The target is ribosomal RNA large subunit methyltransferase H from Thermotogota, possibly just one domain of it. Enzymes of this family add a methyl group to the RNA of the large ribosomal subunit.

Target sequence: MNLEIYLTGKVKTKFILEGVEQYLKWIRPYHKIKITSFPLAGSTSANRDQIKKKEGERYLKALQNEKNVVVLHERGEELSSMEFATFIKKWQNSGTRKLIFIIGGPLGFSDNVLSQNWKKLSLSRMTFTHEMALLVLLEQLYRAETINRGMIYHY

The binder is a minibinder of 83 residues, and this is where it begins.

Starting design: QSTEDAVEDIYIRYGLRILANMDDSDDDGLPVYTIDVGDPPRSPEELAAETIRLARESGLLSPEEIQELERELEEVLERARRQ

Predicted structure:
Amino acid sequence: MNLEIYLTGKVKTKFILEGVEQYLKWIRPYHKIKITSFPLAGSTSANRDQIKKKEGERYLKALQNEKNVVVLHERGEELSSMEFATFIKKWQNSGTRKLIFIIGGPLGFSDNVLSQNWKKLSLSRMTFTHEMALLVLLEQLYRAETINRGMIYHY
Amino acid sequence: QSTEDAVEDIYIRYGLRILANMDDSDDDGLPVYTIDVGDPPRSPEELAAETIRLARESGLLSPEEIQELERELEEVLERARRQ
Repeated sequence: MNLEIYLTGKVKTKFILEGVEQYLKWIRPYHKIKITSFPLAGSTSANRDQIKKKEGERYLKALQNEKNVVVLHERGEELSSMEFATFIKKWQNSGTRKLIFIIGGPLGFSDNVLSQNWKKLSLSRMTFTHEMALLVLLEQLYRAETINRGMIYHY
Repeated sequence: QSTEDAVEDIYIRYGLRILANMDDSDDDGLPVYTIDVGDPPRSPEELAAETIRLARESGLLSPEEIQELERELEEVLERARRQ
């Protein structure tokens, strides 16, 4: 199953980049993975809702024909690592060729993204930066693979 | 480690450097950058060429840094030919 991750903004923090590199290398034997970054919409805009709307429209345009989209959102369904592994395996066993995760920009998602008939998951009730959310997502994707394969990584 | 994996390690490292440093102020809504890992085999030579192309197009590396990248990739490719 191919994995795709869309985010808004840069990944520039050194320890995040090192972690992302590590988990990309560890995931590589099991999944093709593609990471796509969109630009920030107006870094100094006075209107947060307009920024969110513009950023949201980019996801809608890129994903307009996609059904297998997971929105990472703080009010999404919270899963344990075991439940997340089951979720990934269910998609893989369904014959799904591509599963897509989207991470919002610093201001979060617009209402038109949240209104889509897309699954909504929460990595945590805590707030993470988009960089940290990417790193945590990649770690949990690798962990899910180790659980589903019976590897020693998850305790 | 396979030659494909060794070349792809270099690709990931430079791809993440591009992701960290490219100008993201473009408001036209197009993706700033895409990194694509674990693709079905491109030849190691093709992946090395793509890595160099992306590094050159980024504008983030000096001519000296490009030469070092080319040398590193060639060493990996030459090692494979000897095995």

Every structure and every binding effect described here is computed, not measured in a laboratory.

The site on the target has three parts. One is a helical face running from Leu17 through Val20, Glu21, Leu24 and Lys25 to Arg28. Another is an exposed strand, Ile33 to Phe38. The third is a set of loops around Gly9 to Lys12 and Pro39 to Ser43. Much of it is basic, with greasy patches between the charges. The starting design lays its first helix along the helical face, with Asp5, Glu8 and Asp9 near Arg28 and Lys25, and Ile12 and Leu16 on the greasier stretch. A loop then leads into a binder strand, residues 32 to 37, which pairs with the target's strand. This is the first working design, and each new design is compared with the working design of the moment.

In which direction does Tyr33Ala shift affinity for the target?

Prediction: Upward; affinity likely rises. Residue 33 sits in the binder's strand, where its backbone pairs with the backbone of target Ser37. That pairing is the only steady contact Tyr33 has, and Ala33 keeps it. Elsewhere, binder Leu16 loses its touch on target Val20, and binder Thr34 loses a hydrogen bond to target Thr36. A likely reading is that the large aromatic ring was adding little here, so a small side chain serves as well or better. The working design now carries Ala33.

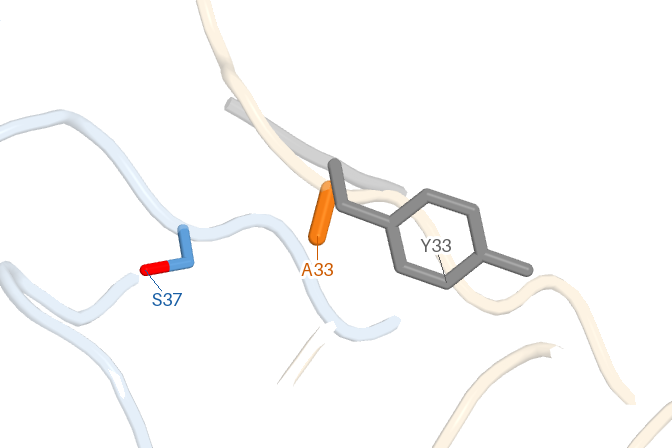
Tyr33Ala beside target Ser37, with the old side chain in gray, the new one in orange and the target residue in blue. Here and below, any dashes link polar atoms that lie close in one sampled model; only those that persist from model to model count as bonds in the text.

Does Ser25His/Pro41Ser/Leu47Val make the binder–target association less stable?

Prediction: No, the association becomes more stable. Residue 25 is in the loop after the first helix. Ser25 comes only loosely near target Ser43, while His25 rests against it. Residue 41, in a later loop, and residue 47, in the second helix, have no steady contact with the target before or after. Binder Ile12 also regains its contact with target Leu24. The larger histidine probably covers more of the target loop, but the three mutations arrive together, so the gain can't be assigned to any one of them. All three join the working design.

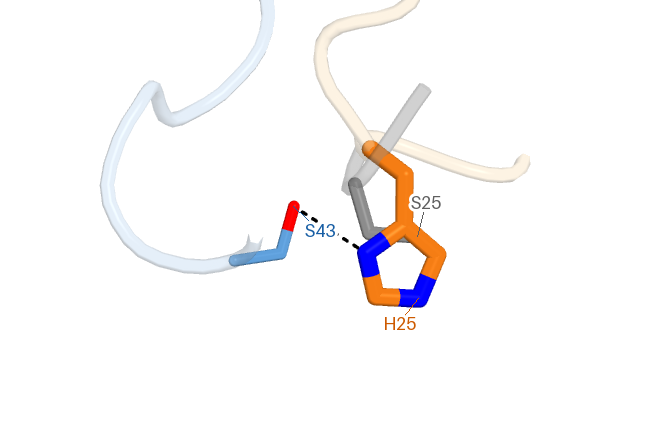
Ser25His in the binder's loop, near target Ser43.

What is the verdict on Glu4Leu/Val32Ala: a help, a hindrance, or neither for binding the target?

Prediction: A help. Residue 4, near the start of the first helix, has no steady contact either way. Residue 32 opens the binder's strand, and alanine does there what valine did, pairing through its backbone with target Ser37 and resting on target Pro39. Around them, binder Asp27 gains a salt bridge with target Lys54, while the backbone of binder Met22 gives up a hydrogen bond to target Lys10. These contacts don't clearly explain the gain, and nothing separates the two mutations. Both are carried into the working design.

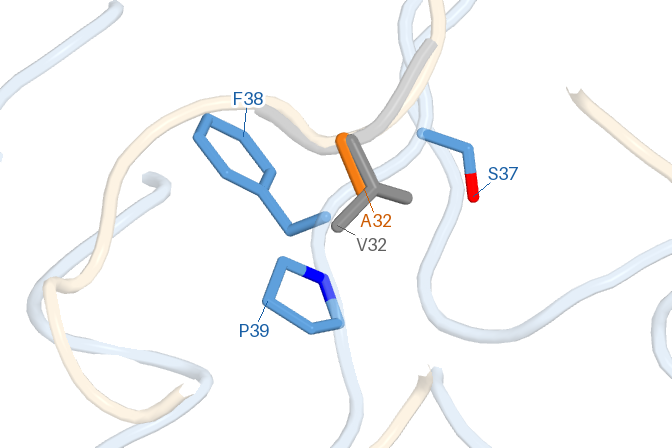
Val32Ala at the start of the binder's strand, with target Ser37, Phe38 and Pro39.

Does the Thr34Val variant represent an improvement in binding to the target?

Prediction: No; binding is neither better nor worse. Residue 34 lies in the middle of the binder's strand, against target Lys34. Threonine and valine are close in size, and both keep that contact, so the hydroxyl group probably matters little here. The working design keeps Thr34.

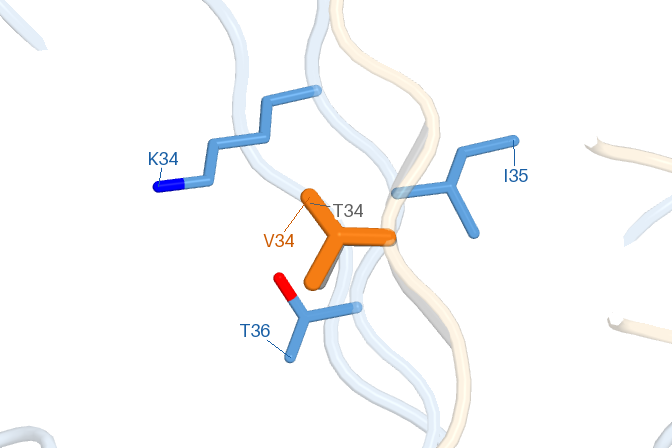
Thr34Val in the binder's strand, with target Lys34, Ile35 and Thr36.

Which way does Leu19Phe/Ala33Ser/Thr34Leu move affinity for the target?

Prediction: Downward, and by a large margin. Leu19, near the end of the first helix, both pairs with the backbone of target Val11 and packs against that residue. Phe19 does neither, and only comes near target Lys10 and Ser37. Ser33 loses the backbone pairing that Ala33 has with target Ser37. Leu34 trades its contact with target Lys34 for backbone pairing with target Ile35. Binder Met22 shifts as well, leaving Gly9 and Ser37 of the target. The bulkier phenylalanine may not fit where leucine does, but the three mutations can't be told apart. The working design is unchanged.

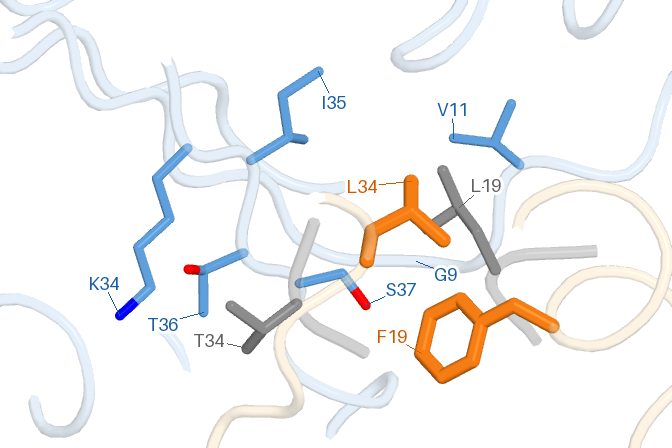
Leu19Phe and Thr34Leu, with target Gly9, Val11, Lys34, Ile35, Thr36 and Ser37.

Is the binder–target association less stable with Pro40Arg?

Prediction: No, stability is about the same. Residue 40 is in the loop after the strand, where proline has no steady contact. Arginine brings a positive charge close to target Arg28, which is also positive. That should be mildly unwelcome, yet no cost shows, perhaps because the position lies at the margin of the interface. Binder Asp24 also picks up a contact with target Gly9. The mutation is not carried forward.

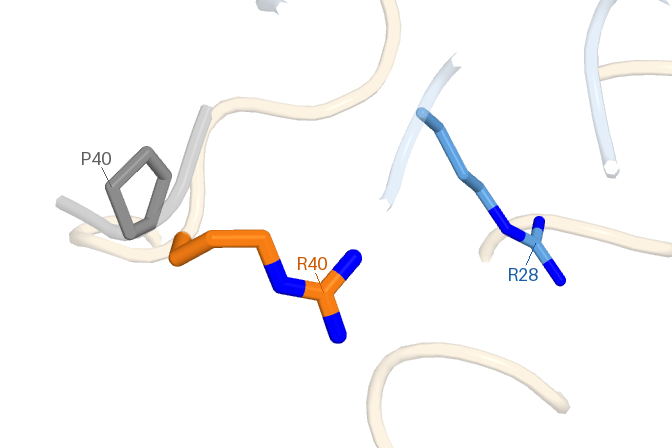
Pro40Arg in the loop after the binder's strand, near target Arg28.

How about Leu16Asn/Asp26Phe/Ile35Phe: a help, a hindrance, or neither for binding the target?

Prediction: A hindrance. Leu16 faces the target from the first helix, covering Leu17, Val20 and Glu21. Asn16 keeps only Leu17, adding a side-chain hydrogen bond to that residue's backbone. Residue 26, in the loop, is only loosely placed near target Pro39 before and after. In the strand, Phe35 keeps the backbone pairing with target Ile35 and adds packing on Ile35 and Leu24. Despite that extra greasy contact the design loses ground, and a polar side chain on the greasy helical face is a plausible reason, though not an isolated one. The working design stands.

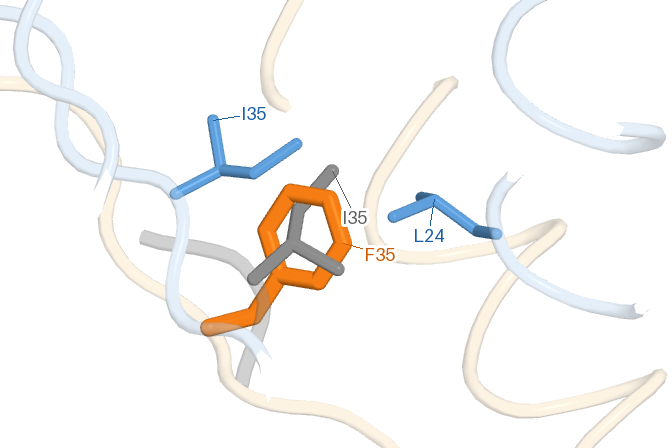
Ile35Phe in the binder's strand, with target Leu24 and Ile35.

Does the Asp9Tyr/Asp24Val variant bind the target better than the working design?

Prediction: No, a large regression. Asp9, on the first helix, packs on target Lys25 and forms a salt bridge with target Arg28. Tyr9 still touches both but has no charge to offer them. Asp24, in the loop, hydrogen-bonds through its side chain to the backbone of target Lys10, and its own backbone pairs with target Leu40. Val24 keeps only packing on Lys10. New contacts from binder Thr34 and Asp36 to target Thr36 and Lys32 don't make up for this. Losing two acids against a basic surface likely hurts, in shares that can't be divided. Neither mutation is kept.

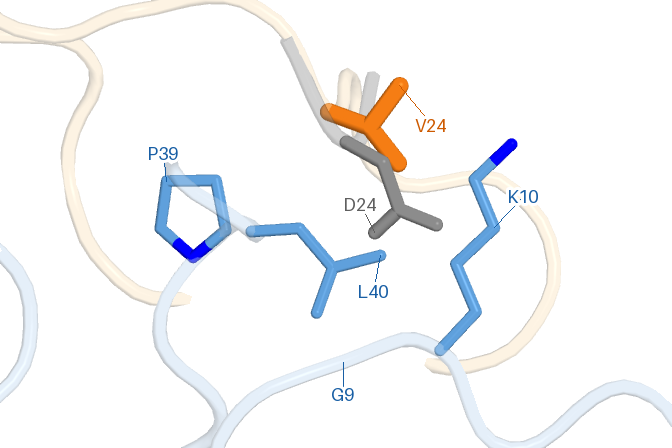
Asp24Val in the binder's loop, with target Gly9, Lys10, Pro39 and Leu40.

Where does Gly38Lys push affinity for the target?

Prediction: Downward, by a large margin. Residue 38 sits just after the binder's strand, close to Arg28, His31 and Lys32 of the target. The new lysine stays near Arg28 and Lys32, so like charge in a basic patch is the likely problem. This mutation is alone, so the loss belongs to it. Other contacts shift too: binder Ala20 leaves target Leu17, and binder Pro31 leaves target Thr36. The working design keeps Gly38.

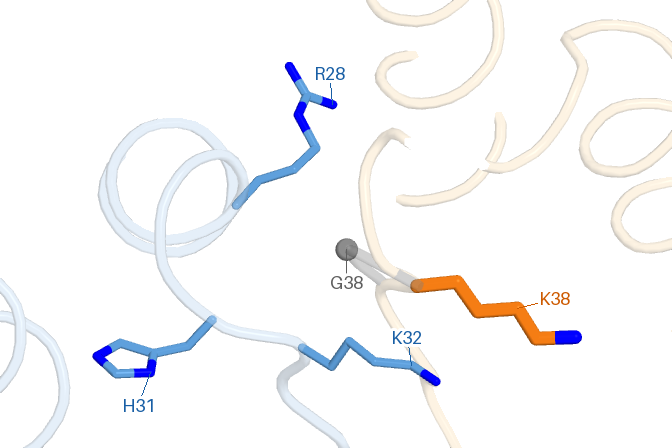
Gly38Lys just after the binder's strand, near target Arg28, His31 and Lys32.

Would Ala20Val leave the binder–target association less stable?

Prediction: Yes, much less stable. Residue 20 is near the end of the first helix, against target Leu17. Valine keeps that contact and adds one with target Lys12. Meanwhile its neighbor Leu19 loses both its backbone pairing and its packing with target Val11. The extra bulk probably disturbs a close fit, so a gained contact comes at a higher price. Again the mutation is alone, and Ala20 stays.

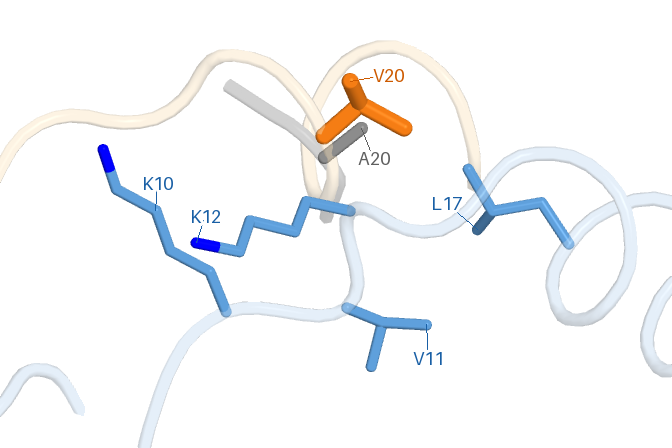
Ala20Val near the end of the first helix, with target Lys10, Val11, Lys12 and Leu17.

And the verdict on Met22Ala/Asp23Pro/Glu50Met: a help, a hindrance, or neither?

Prediction: Neither, really. Met22, in the loop, packs on Gly9, Lys10 and Ser37 of the target. Ala22 gives that up for a backbone hydrogen bond to Lys10. Residue 23 stays loosely near target Pro39, and residue 50, in the second helix, has no steady contact. Nearby, binder Asp24 loses packing on Lys10 and Leu40, while His25 and Asp26 gain contacts with Leu40 and Asp27 hydrogen-bonds to the backbone of Gly42. The losses and gains seem to balance. The working design remains as it was.

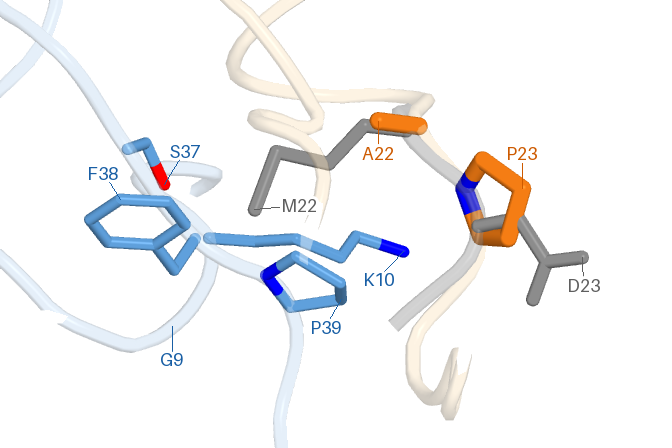
Met22Ala and Asp23Pro in the binder's loop, with target Gly9, Lys10, Ser37, Phe38 and Pro39.

Is Glu8Lys/Leu19Asn/Gly38Ser an improvement in binding to the target?

Prediction: No, a large regression. Glu8, on the first helix, forms a salt bridge with target Arg28. Lys8 still lies against that arginine, but now with matching charge. Asn19 loses both the backbone pairing and the packing that Leu19 has with target Val11. Ser38 stays only loosely near the target. Reversed charge and a lost greasy contact are both plausible causes, and the design can't separate them. None of the three is carried forward.

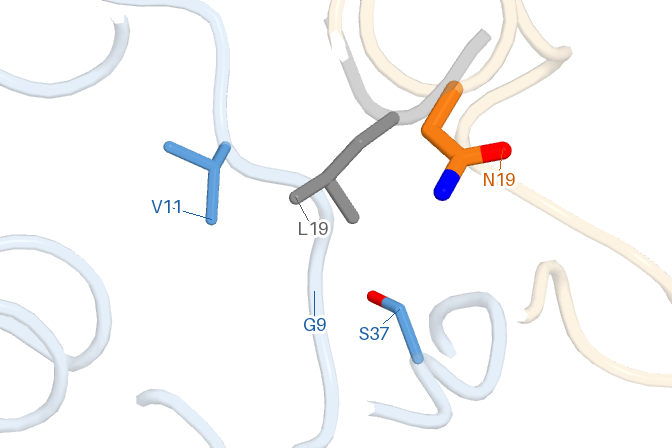
Leu19Asn near the end of the first helix, with target Gly9, Val11 and Ser37.

Does affinity for the target go up or down with Arg13Lys/Asp28Ser/Ser62Thr?

Prediction: Neither direction; affinity is likely unchanged. Residue 13 is on the first helix, and Lys13 gains a contact with target Glu21, which carries the opposite charge. Residues 28 and 62, both in loops, have no steady contact before or after. Binder Asp24 loses its packing on Lys10 and Leu40, while Met22, His25 and Asp26 gain contacts nearby. The new contact at Glu21 is probably too minor, or too well offset, to show. The working design doesn't change.

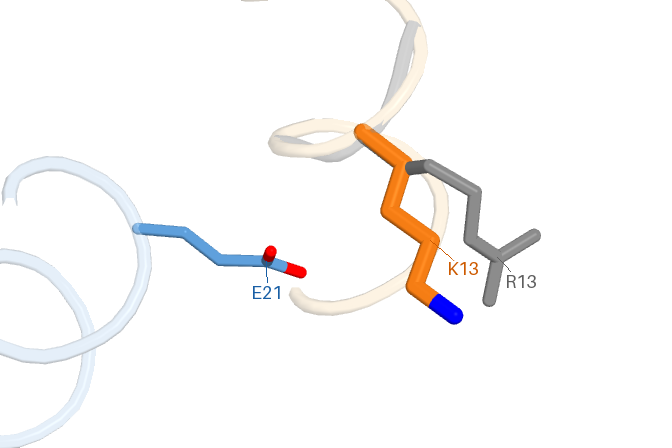
Arg13Lys on the first helix, near target Glu21.

Does Asp27Pro/Thr34Val weaken the binder–target association?

Prediction: No, stability is about the same. Asp27, in the loop, forms salt bridges with Lys54 and Arg58 of the target, and Pro27 can't. Val34 packs on target Lys34 as threonine does, and is neutral by itself in this same background. Asp27 therefore seems dispensable, perhaps because its salt bridges lie at the edge of the site. Contacts from binder Met22, Pro31 and Ala32 also rearrange over the target's strand and loops. Neither mutation is adopted.

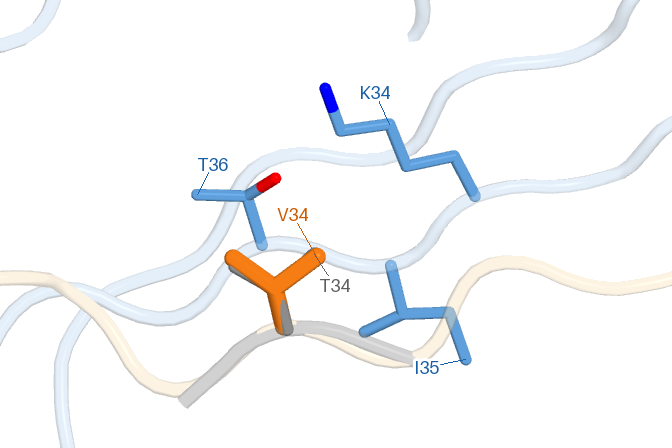
Thr34Val from the Asp27Pro/Thr34Val design, with target Lys34, Ile35 and Thr36.

Help, hindrance, or neither: what does Arg13Lys/Thr34Val/Pro40Arg do for binding the target?

Prediction: Neither, really. Lys13 comes only loosely near target Glu21 this time. Val34 keeps its place on target Lys34, and Arg40 again sits close to target Arg28. The last two are each neutral alone, and the set simply looks neutral too. The working design stays put.

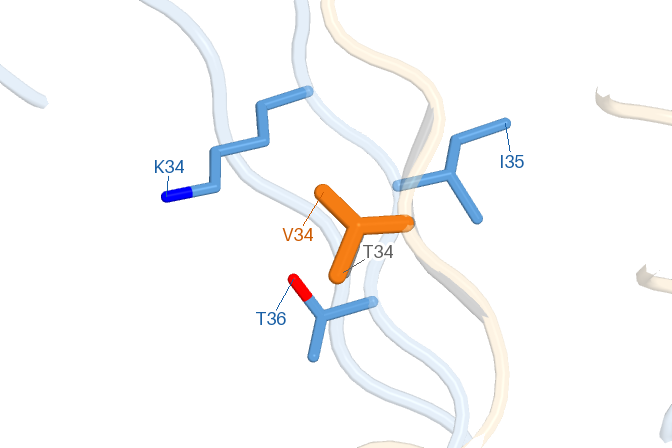
Thr34Val from the Arg13Lys/Thr34Val/Pro40Arg design, with target Lys34, Ile35 and Thr36.

Does the Asp24Leu/Pro31Ile/Asp39Glu variant improve on the working design?

Prediction: No, a large regression. Leu24 has no steady contact, so the loop's hydrogen bond to the backbone of target Lys10 and its pairing with target Leu40 are both gone. Ile31, just before the strand, loses Pro31's packing on target Thr36 and Phe38. Glu39 keeps the acid's contact and salt bridge with target Lys32, so that exchange looks the least suspect. Binder Ala32 also loses its backbone pairing with target Ser37. A greasy side chain can't replace the polar work of Asp24, which probably contributes, but the blame remains shared. The working design is not altered.

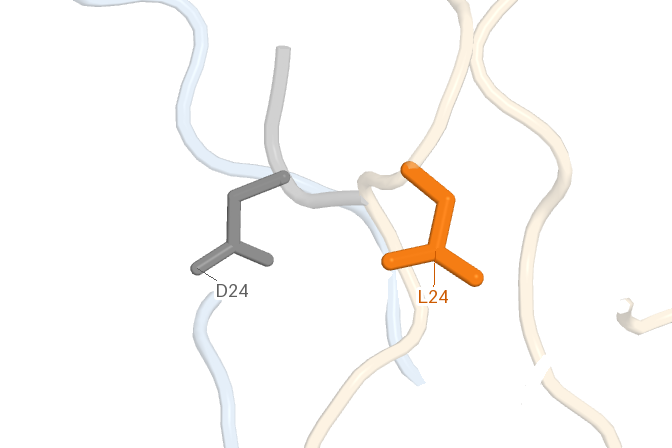
Asp24Leu, with the old binder laid onto the new pose and no target residue close enough to be drawn.

The best design is therefore the one carrying Glu4Leu, Ser25His, Val32Ala, Tyr33Ala, Pro41Ser and Leu47Val, and it is predicted to bind far better than the starting design.

Final design: QSTLDAVEDIYIRYGLRILANMDDHDDDGLPAATIDVGDPSRSPEEVAAETIRLARESGLLSPEEIQELERELEEVLERARRQ

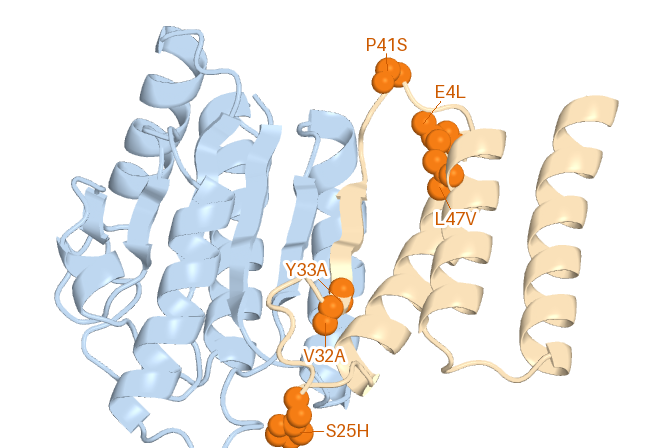
The whole final complex, with the target in pale blue, the binder in pale orange and the side chains that differ from the start as orange spheres.

What does this target want from a binder? The predictions favor acids on the first helix, where Asp5, Glu8 and Asp9 meet Arg28 and Lys25; designs that lose the acid at 8 or 9 fare much worse, though always with other mutations present. Farther along, they favor greasy side chains at Ile12, Leu16 and Leu19. Both replacements tried at 19 come with large losses, again in company. Position 20 should stay small, and this is clearer, because valine alone is costly.

In the loop, Asp24 looks valuable for its polar contacts with Lys10 and Leu40, although neither of its replacements is tested alone. Asp27 seems optional, and His25 is a reasonable but unproven choice. In the strand, backbone pairing appears to matter more than bulk: alanine suits 33 and is tolerated at 32, while threonine and valine are interchangeable at 34. Just beyond it, an acid at 39 suits Lys32, and position 38 should not carry a positive charge. The thing to avoid is added positive charge close to the basic patch, though position 40 seems to tolerate it.